The target is a DUF3168 domain-containing protein from Burkholderiaceae.

Target sequence: MASAEQLTRDVLLPLFPRRVFADQVDGNVPPPYAVFQAVGGVDETTFDGLSDVQNSRMQVTVWTASRLEAAELMQGVLKVMTAGPVRAKPLGAPVSVRDIETGFRGSRVDFSIWFRPA

Starting nanobody, numbered sequentially along the chain: QVQLVESGGGLVQAGGSLRLSCAASRSTSSILLMGWYRQAPGKQRELVADINLFGFAYYADSVKGRFTIARDNAKNTAYLQMNSLKPEDTAVYYCNAYRLNGTITLLWGQGTQVTVSS

The predicted pose of the binder on its target:
Amino acid sequence: MASAEQLTRDVLLPLFPRRVFADQVDGNVPPPYAVFQAVGGVDETTFDGLSDVQNSRMQVTVWTASRLEAAELMQGVLKVMTAGPVRAKPLGAPVSVRDIETGFRGSRVDFSIWFRPA
Amino acid sequence: QVQLVESGGGLVQAGGSLRLSCAASRSTSSILLMGWYRQAPGKQRELVADINLFGFAYYADSVKGRFTIARDNAKNTAYLQMNSLKPEDTAVYYCNAYRLNGTITLLWGQGTQVTVSS
Repeated sequence: MASAEQLTRDVLLPLFPRRVFADQVDGNVPPPYAVFQAVGGVDETTFDGLSDVQNSRMQVTVWTASRLEAAELMQGVLKVMTAGPVRAKPLGAPVSVRDIETGFRGSRVDFSIWFRPA
Repeated sequence: QVQLVESGGGLVQAGGSLRLSCAASRSTSSILLMGWYRQAPGKQRELVADINLFGFAYYADSVKGRFTIARDNAKNTAYLQMNSLKPEDTAVYYCNAYRLNGTITLLWGQGTQVTVSS
């Protein structure tokens, strides 16, 4: 059984080998890279006793040097996140973001992931 | 069924060059990541270089500055240009690829021998 975080990391790694990070990036990592963070989900207690399936709202941000690259990489993210084994549902269109300190350009989508906890 | 076909290995003197090729036959699906690993006798298989769908490349420290990886997405083919070869580069070189076709699968080639003589 794999957590939503592990499922997310596993499908992002082929796009961002060795450059998939939970929550934040430590140190200076050259772009492109991906950051994921669980930012919510359906209350787990509503599924106890009836189902062992849980929900996570997973935010994925790709960081790059240019807006065009960010858009391209996010299209790849959408493909891998919606495929098996994750089968996530994107929650809205990608949002442009910017890291003021680095000047990097980002693209961000939240995903709804249903999974069976370990 | 998609197969990976390596070519370009052989015997070369130290300081020489070789170019390896890896083609993913009959694939109309996205190849997310293509890479090269090597295994010397008595050693574990190690990553040499990989390159994602968008051309972003990564290199092991032992080969940086000497090896260059590239891919041709129209041909689903990756190339490894190996310059300034050393006897320690002697190994069987394996191509791998992550293919997206409904789900993500990892494919391995059969390997090609590279021998660098003193």

All structures and outcomes described here are computed predictions, not experimental measurements.

In the first round, incorporating Y98V in CDR3 is predicted to leave affinity about the same. The binder's tyrosine rests against target P14, and valine keeps that contact, which suggests that a modest hydrophobic group is enough here. The starting design remains the parent, the best design so far, on which the next substitutions are made.

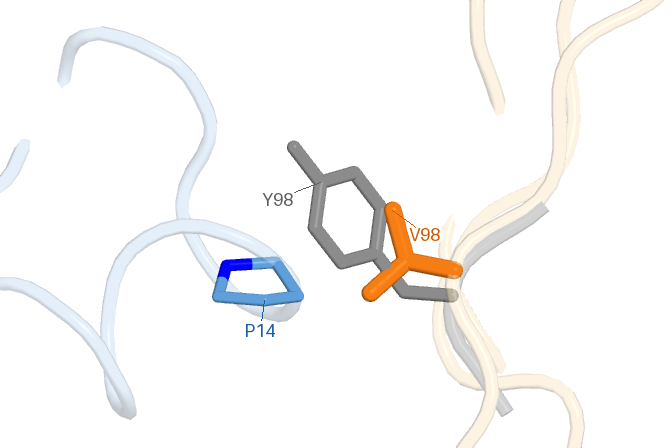
Y98V beside target P14, with the old side chain in gray, the new one in orange and the target in blue. The close-ups each come from a single predicted structure, whose polar contacts are dashed; a bond that most other predictions lack is treated as absent in the text.

If L32P and F54M are applied together, binding is expected to go down. In the parent, L32 of CDR1 lies against target P14 and V80, while F54 of CDR2 covers target E72, L73 and G76. The variant has no reliable bound position. Proline could distort CDR1 and methionine lacks the flat ring, but their effects cannot be separated.

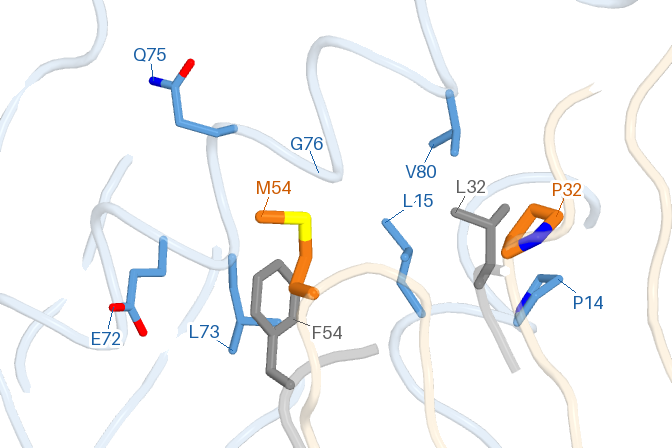
L32P and F54M, with target P14, L15, E72, L73, G76 and V80.

The S30R variant should bind much less tightly than the parent in the prediction. Binder S30, in CDR1, only grazes target K79, and the arginine version cannot be placed with any certainty. A long, positive side chain beside that lysine may bring both crowding and repulsion.

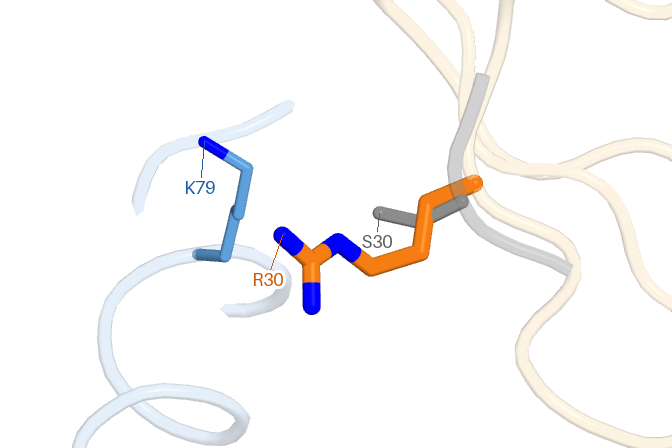
S30R next to target K79.

Pairing L33M with Y58E gives a large predicted loss of affinity. Binder L33 touches target P14 and P17, and binder Y58 lies along the target loop at P17, R18 and R19. Glutamate might seem a natural partner for those arginines, yet no convincing complex forms. Losing the ring, reshaping the leucine contact or both could be responsible.

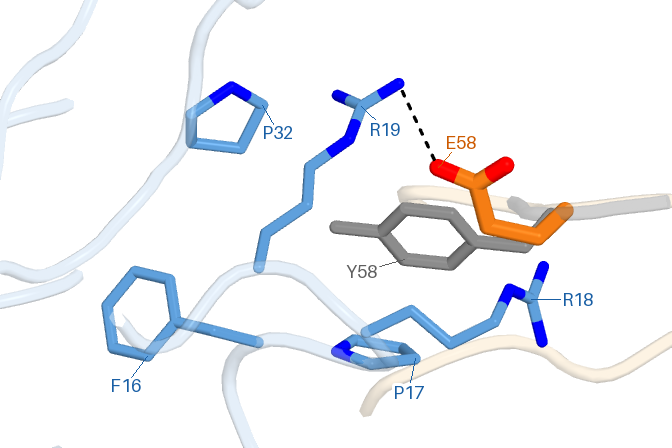
Y58E with target F16, P17, R18, R19 and P32.

Incorporating Y98A and L100D is predicted to reduce affinity sharply. The parent sets Y98 against target P14 and L100 against target K79, whereas the variant's placement is uncertain. Alanine may be too small to do what valine did, and aspartate, despite a charge that complements lysine, gives up leucine's nonpolar surface.

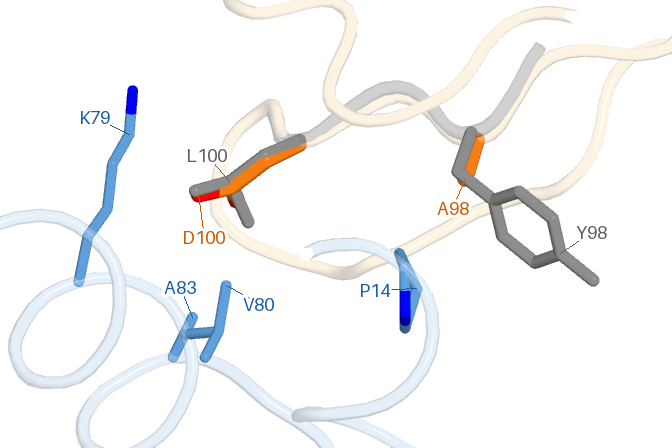
Y98A and L100D, with target P14, K79, V80 and A83.

If S30Y and L100P are applied, modelled binding falls steeply. Both original residues meet target K79, the serine only faintly, and the variant yields no trustworthy contacts to compare. Tyrosine may be too bulky at the edge of the site, or proline may bend CDR3 away from it.

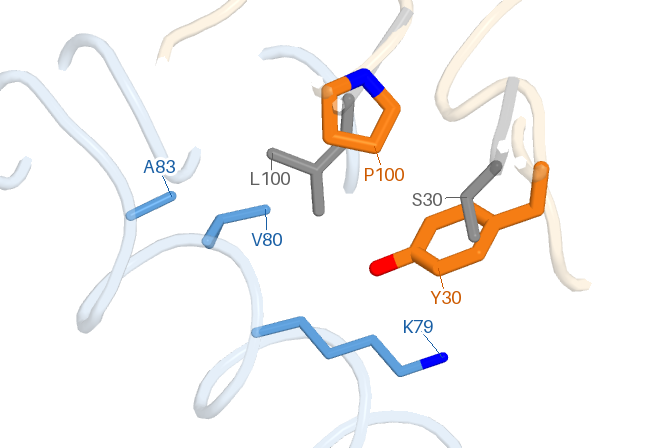
S30Y and L100P laid onto the parent's pose, near target K79, V80 and A83.

The variant carrying F54G and T103A is expected to bind far less tightly than the parent. Glycine removes the ring that sits on target E72, L73 and G76. Alanine removes the hydroxyl of binder T103, a residue that nestles against target G84 and hydrogen-bonds to its backbone. With both sites trimmed, the nanobody finds no definite position.

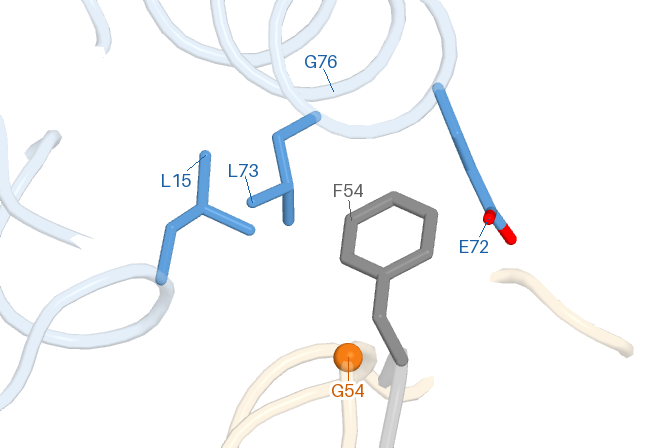
F54G with target L15, E72, L73 and G76.

T103R alone brings a predicted loss of affinity. Threonine's packing and hydrogen bond at target G84 give way to an arrangement too uncertain to interpret. A short side chain with a hydroxyl probably suits this close approach to the target's main chain better than a long, flexible one.

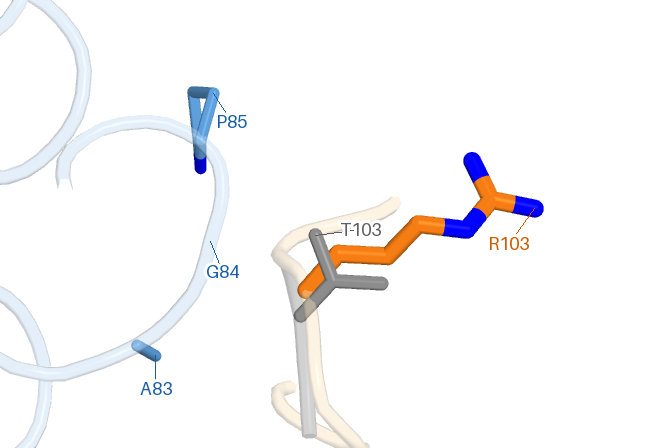
T103R beside target A83, G84 and P85.

Incorporating Y58K is expected to reduce affinity greatly. The tyrosine lies across target P17, R18 and R19, and with lysine the complex is no longer well defined. The substitution is made alone, so this position clearly matters to the prediction. It likely costs a flat packing surface while putting positive charge beside the target's arginines.

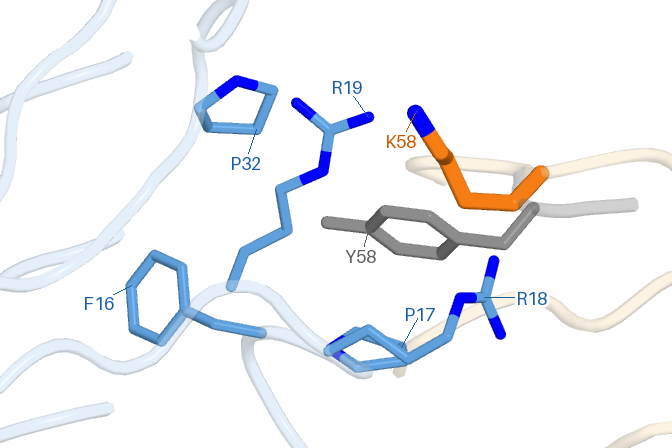
Y58K with target F16, P17, R18, R19 and P32.

If Y58V, Y98E and I104L are applied together, predicted binding drops a long way. In the parent, Y58 meets the target's P17 to R19 loop, Y98 meets target P14, and I104 sits on target V11 and V80. The variant does not dock convincingly. A lost ring, a charge against proline and altered branching on a hydrophobic patch are all plausible causes.

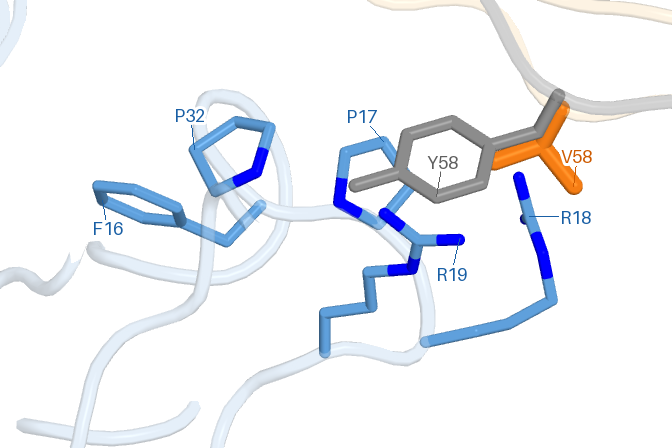
Y58V superimposed on the parent's pose, with target F16, P17, R18, R19 and P32.

The F54E variant is predicted to bind much less tightly than the parent. Phenylalanine covers the helical surface at target E72, L73 and G76, while glutamate leaves the binding mode unresolved. Burying a carboxylate against leucine, with the target's own E72 alongside, would presumably be costly.

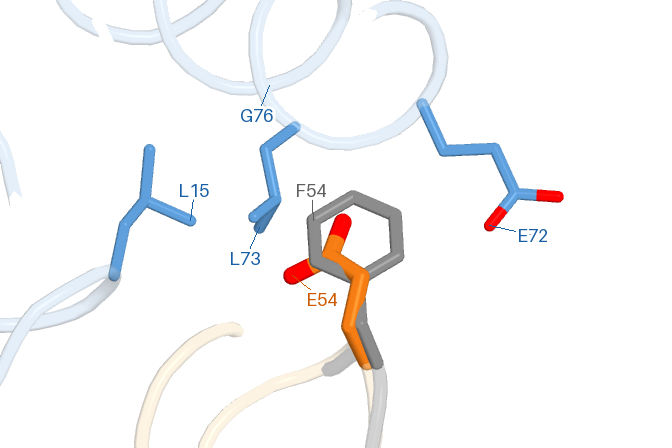
F54E with target L15, E72, L73 and G76.

Combining N52R and G102R gives a large loss in computed affinity. Binder N52 hydrogen-bonds to the backbone of target L15, and binder G102 pairs main chain to main chain with target G84. Neither bond can be assessed in the poorly placed variant. Both require a close approach, so either arginine may simply lack room.

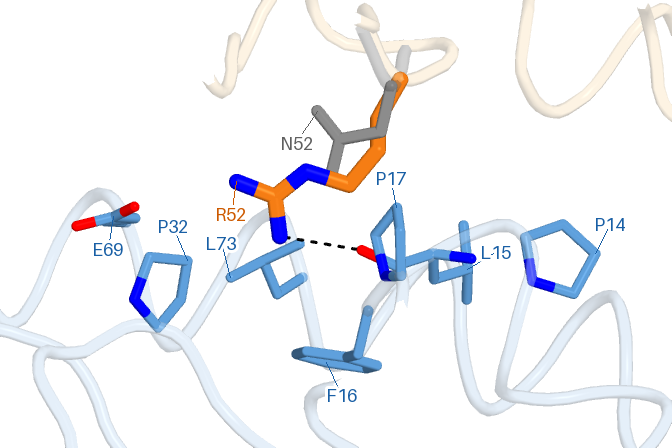
N52R with target P14, L15, F16, P17, E69 and L73.

Incorporating Y58H and G102D is predicted to boost affinity. Binder D102 keeps the backbone bond to target G84 and adds a salt bridge to target R87, so glycine is not essential there. H58 retains only target R18 from the tyrosine's contacts, and binder F56 loses its contact with target L73. The salt bridge is an attractive explanation, although neither substitution is tested alone. This variant becomes the parent.

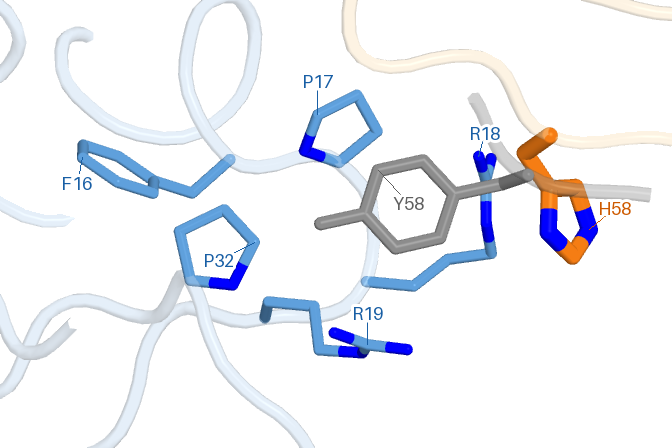
Y58H with target F16, P17, R18, R19 and P32.

If L100M is applied to the new parent, binding is expected to fall sharply. Leucine leans on target K79, and the methionine variant has no dependable placement. The contacts do not explain so large an effect from so mild a substitution, though leucine's branched shape may matter.

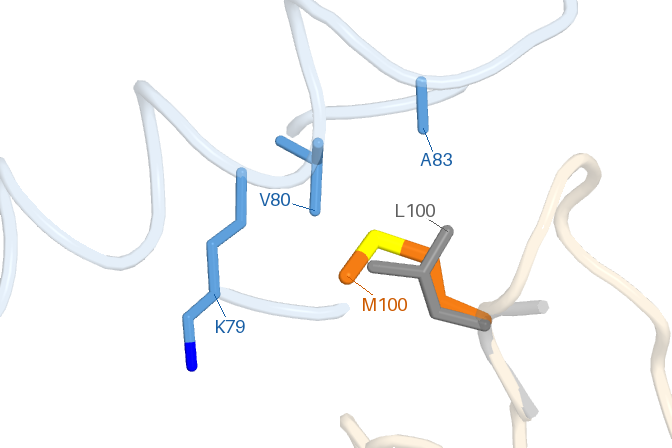
L100M beside target K79, V80 and A83.

The F56Y variant is predicted to bind more tightly than the parent. The ring still rests on target P32, and tyrosine adds a hydrogen bond to target E69. That bond seems to outweigh the contacts lost elsewhere, between binder L32 and target V80 and between binder F54 and target E72. F56Y is carried forward.

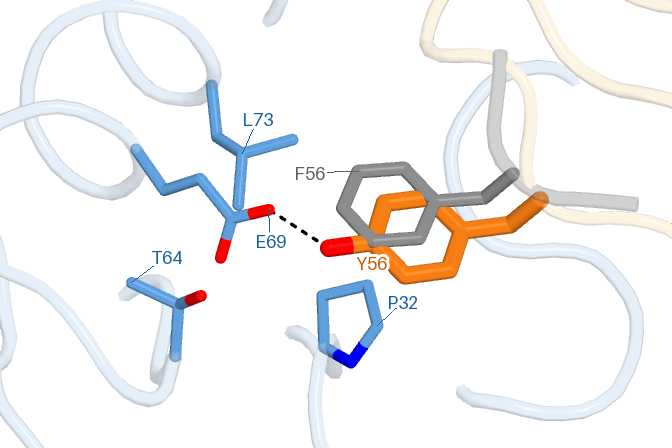
F56Y with target P32, T64, E69 and L73.

F54L produces a predicted loss of affinity. In the current parent, F54 touches target L15 and L73, whereas leucine reaches only L73. Hydrophobicity alone appears insufficient, and the breadth of the ring probably helps it span this surface. The parent keeps phenylalanine.

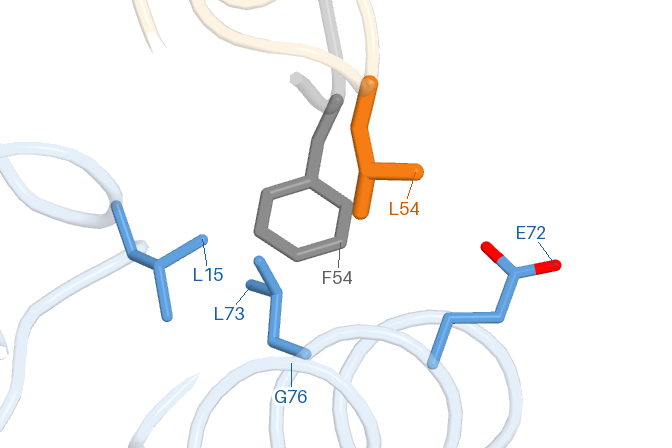
F54L with target L15, E72, L73 and G76.

Incorporating Y56Q is expected to leave affinity essentially unchanged. Like tyrosine, glutamine lies against target P32 and hydrogen-bonds to target E69. Taken with F56Y, this suggests that reaching the glutamate with a donor matters more than being aromatic. The parent retains Y56.

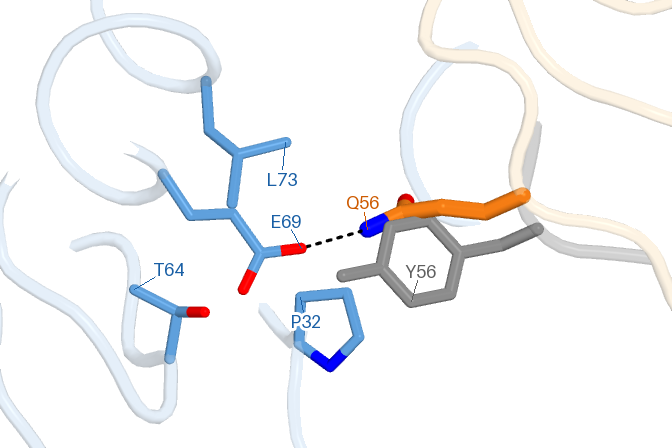
Y56Q with target P32, T64, E69 and L73.

If N52P, L53I and H58Y are applied together, predicted binding goes up. Binder P52 trades asparagine's hydrogen bond to the target L15 backbone for packing against target P17. I53 just brushes target L15, where leucine had no steady contact, and the restored Y58 lies on target R18 as histidine did. Binder F54 also regains target E72 and lets go of L15. Proline may hold CDR2 in a favorable shape, but the gain belongs to the set as a whole, and all three are kept.

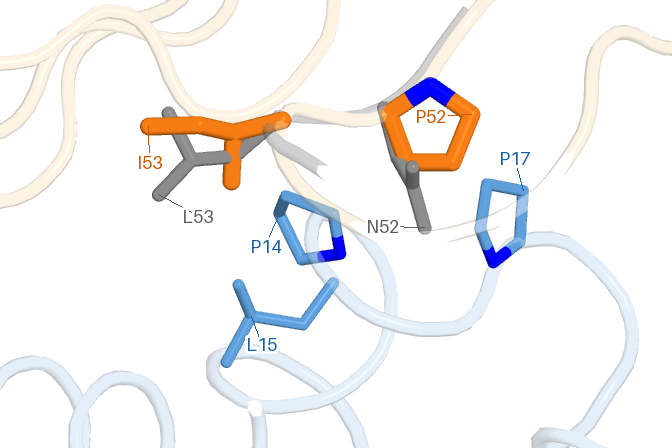
N52P and L53I, with target P14, L15 and P17.

That variant is the best design of the run: QVQLVESGGGLVQAGGSLRLSCAASRSTSSILLMGWYRQAPGKQRELVADIPIFGYAYYADSVKGRFTIARDNAKNTAYLQMNSLKPEDTAVYYCNAYRLNDTITLLWGQGTQVTVSS

It differs from the start by N52P, L53I, F56Y and G102D. It is predicted to bind far better than the starting nanobody, and its modelled interface is well defined.

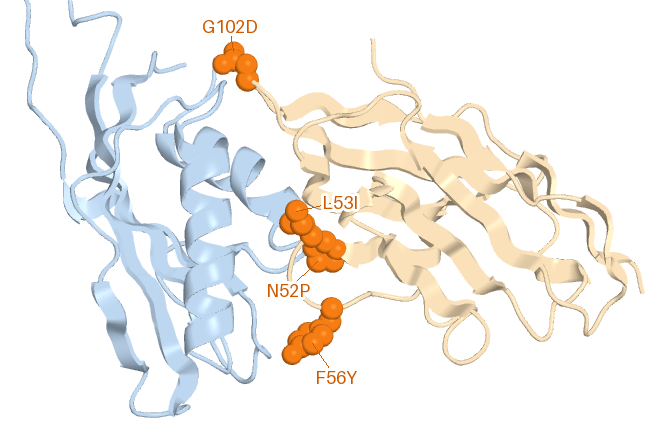
The whole final complex, with the target in pale blue, the binder in pale orange and the side chains that differ from the start as orange spheres.

For this target, the predictions favor closely fitted nonpolar contacts supported by specific polar ones. In CDR1, leucines at 32 and 33 cover target P14, P17 and V80. In CDR2, the preference is for phenylalanine at 54 against target E72 and L73, a donor such as tyrosine or glutamine at 56 that reaches target E69 while touching P32, and a ring, tyrosine or histidine, at 58 against target R18. Binder D50, which is never varied, forms a salt bridge to the same arginine, and proline at 52 fits against target P17 in the combination tried.

In CDR3, the predictions favor tyrosine or valine at 98 on target P14, leucine at 100 on target K79, and threonine at 103 for the backbone of target G84. The best design also uses aspartate at 102 to pair with target R87, and isoleucine at 104 to cover target V11 and V80.

The single substitutions argue against arginine at binder positions 30 and 103, lysine at 58 and glutamate at 54. They also disfavor leucine at 54 and methionine at 100, where shape appears to count along with hydrophobicity.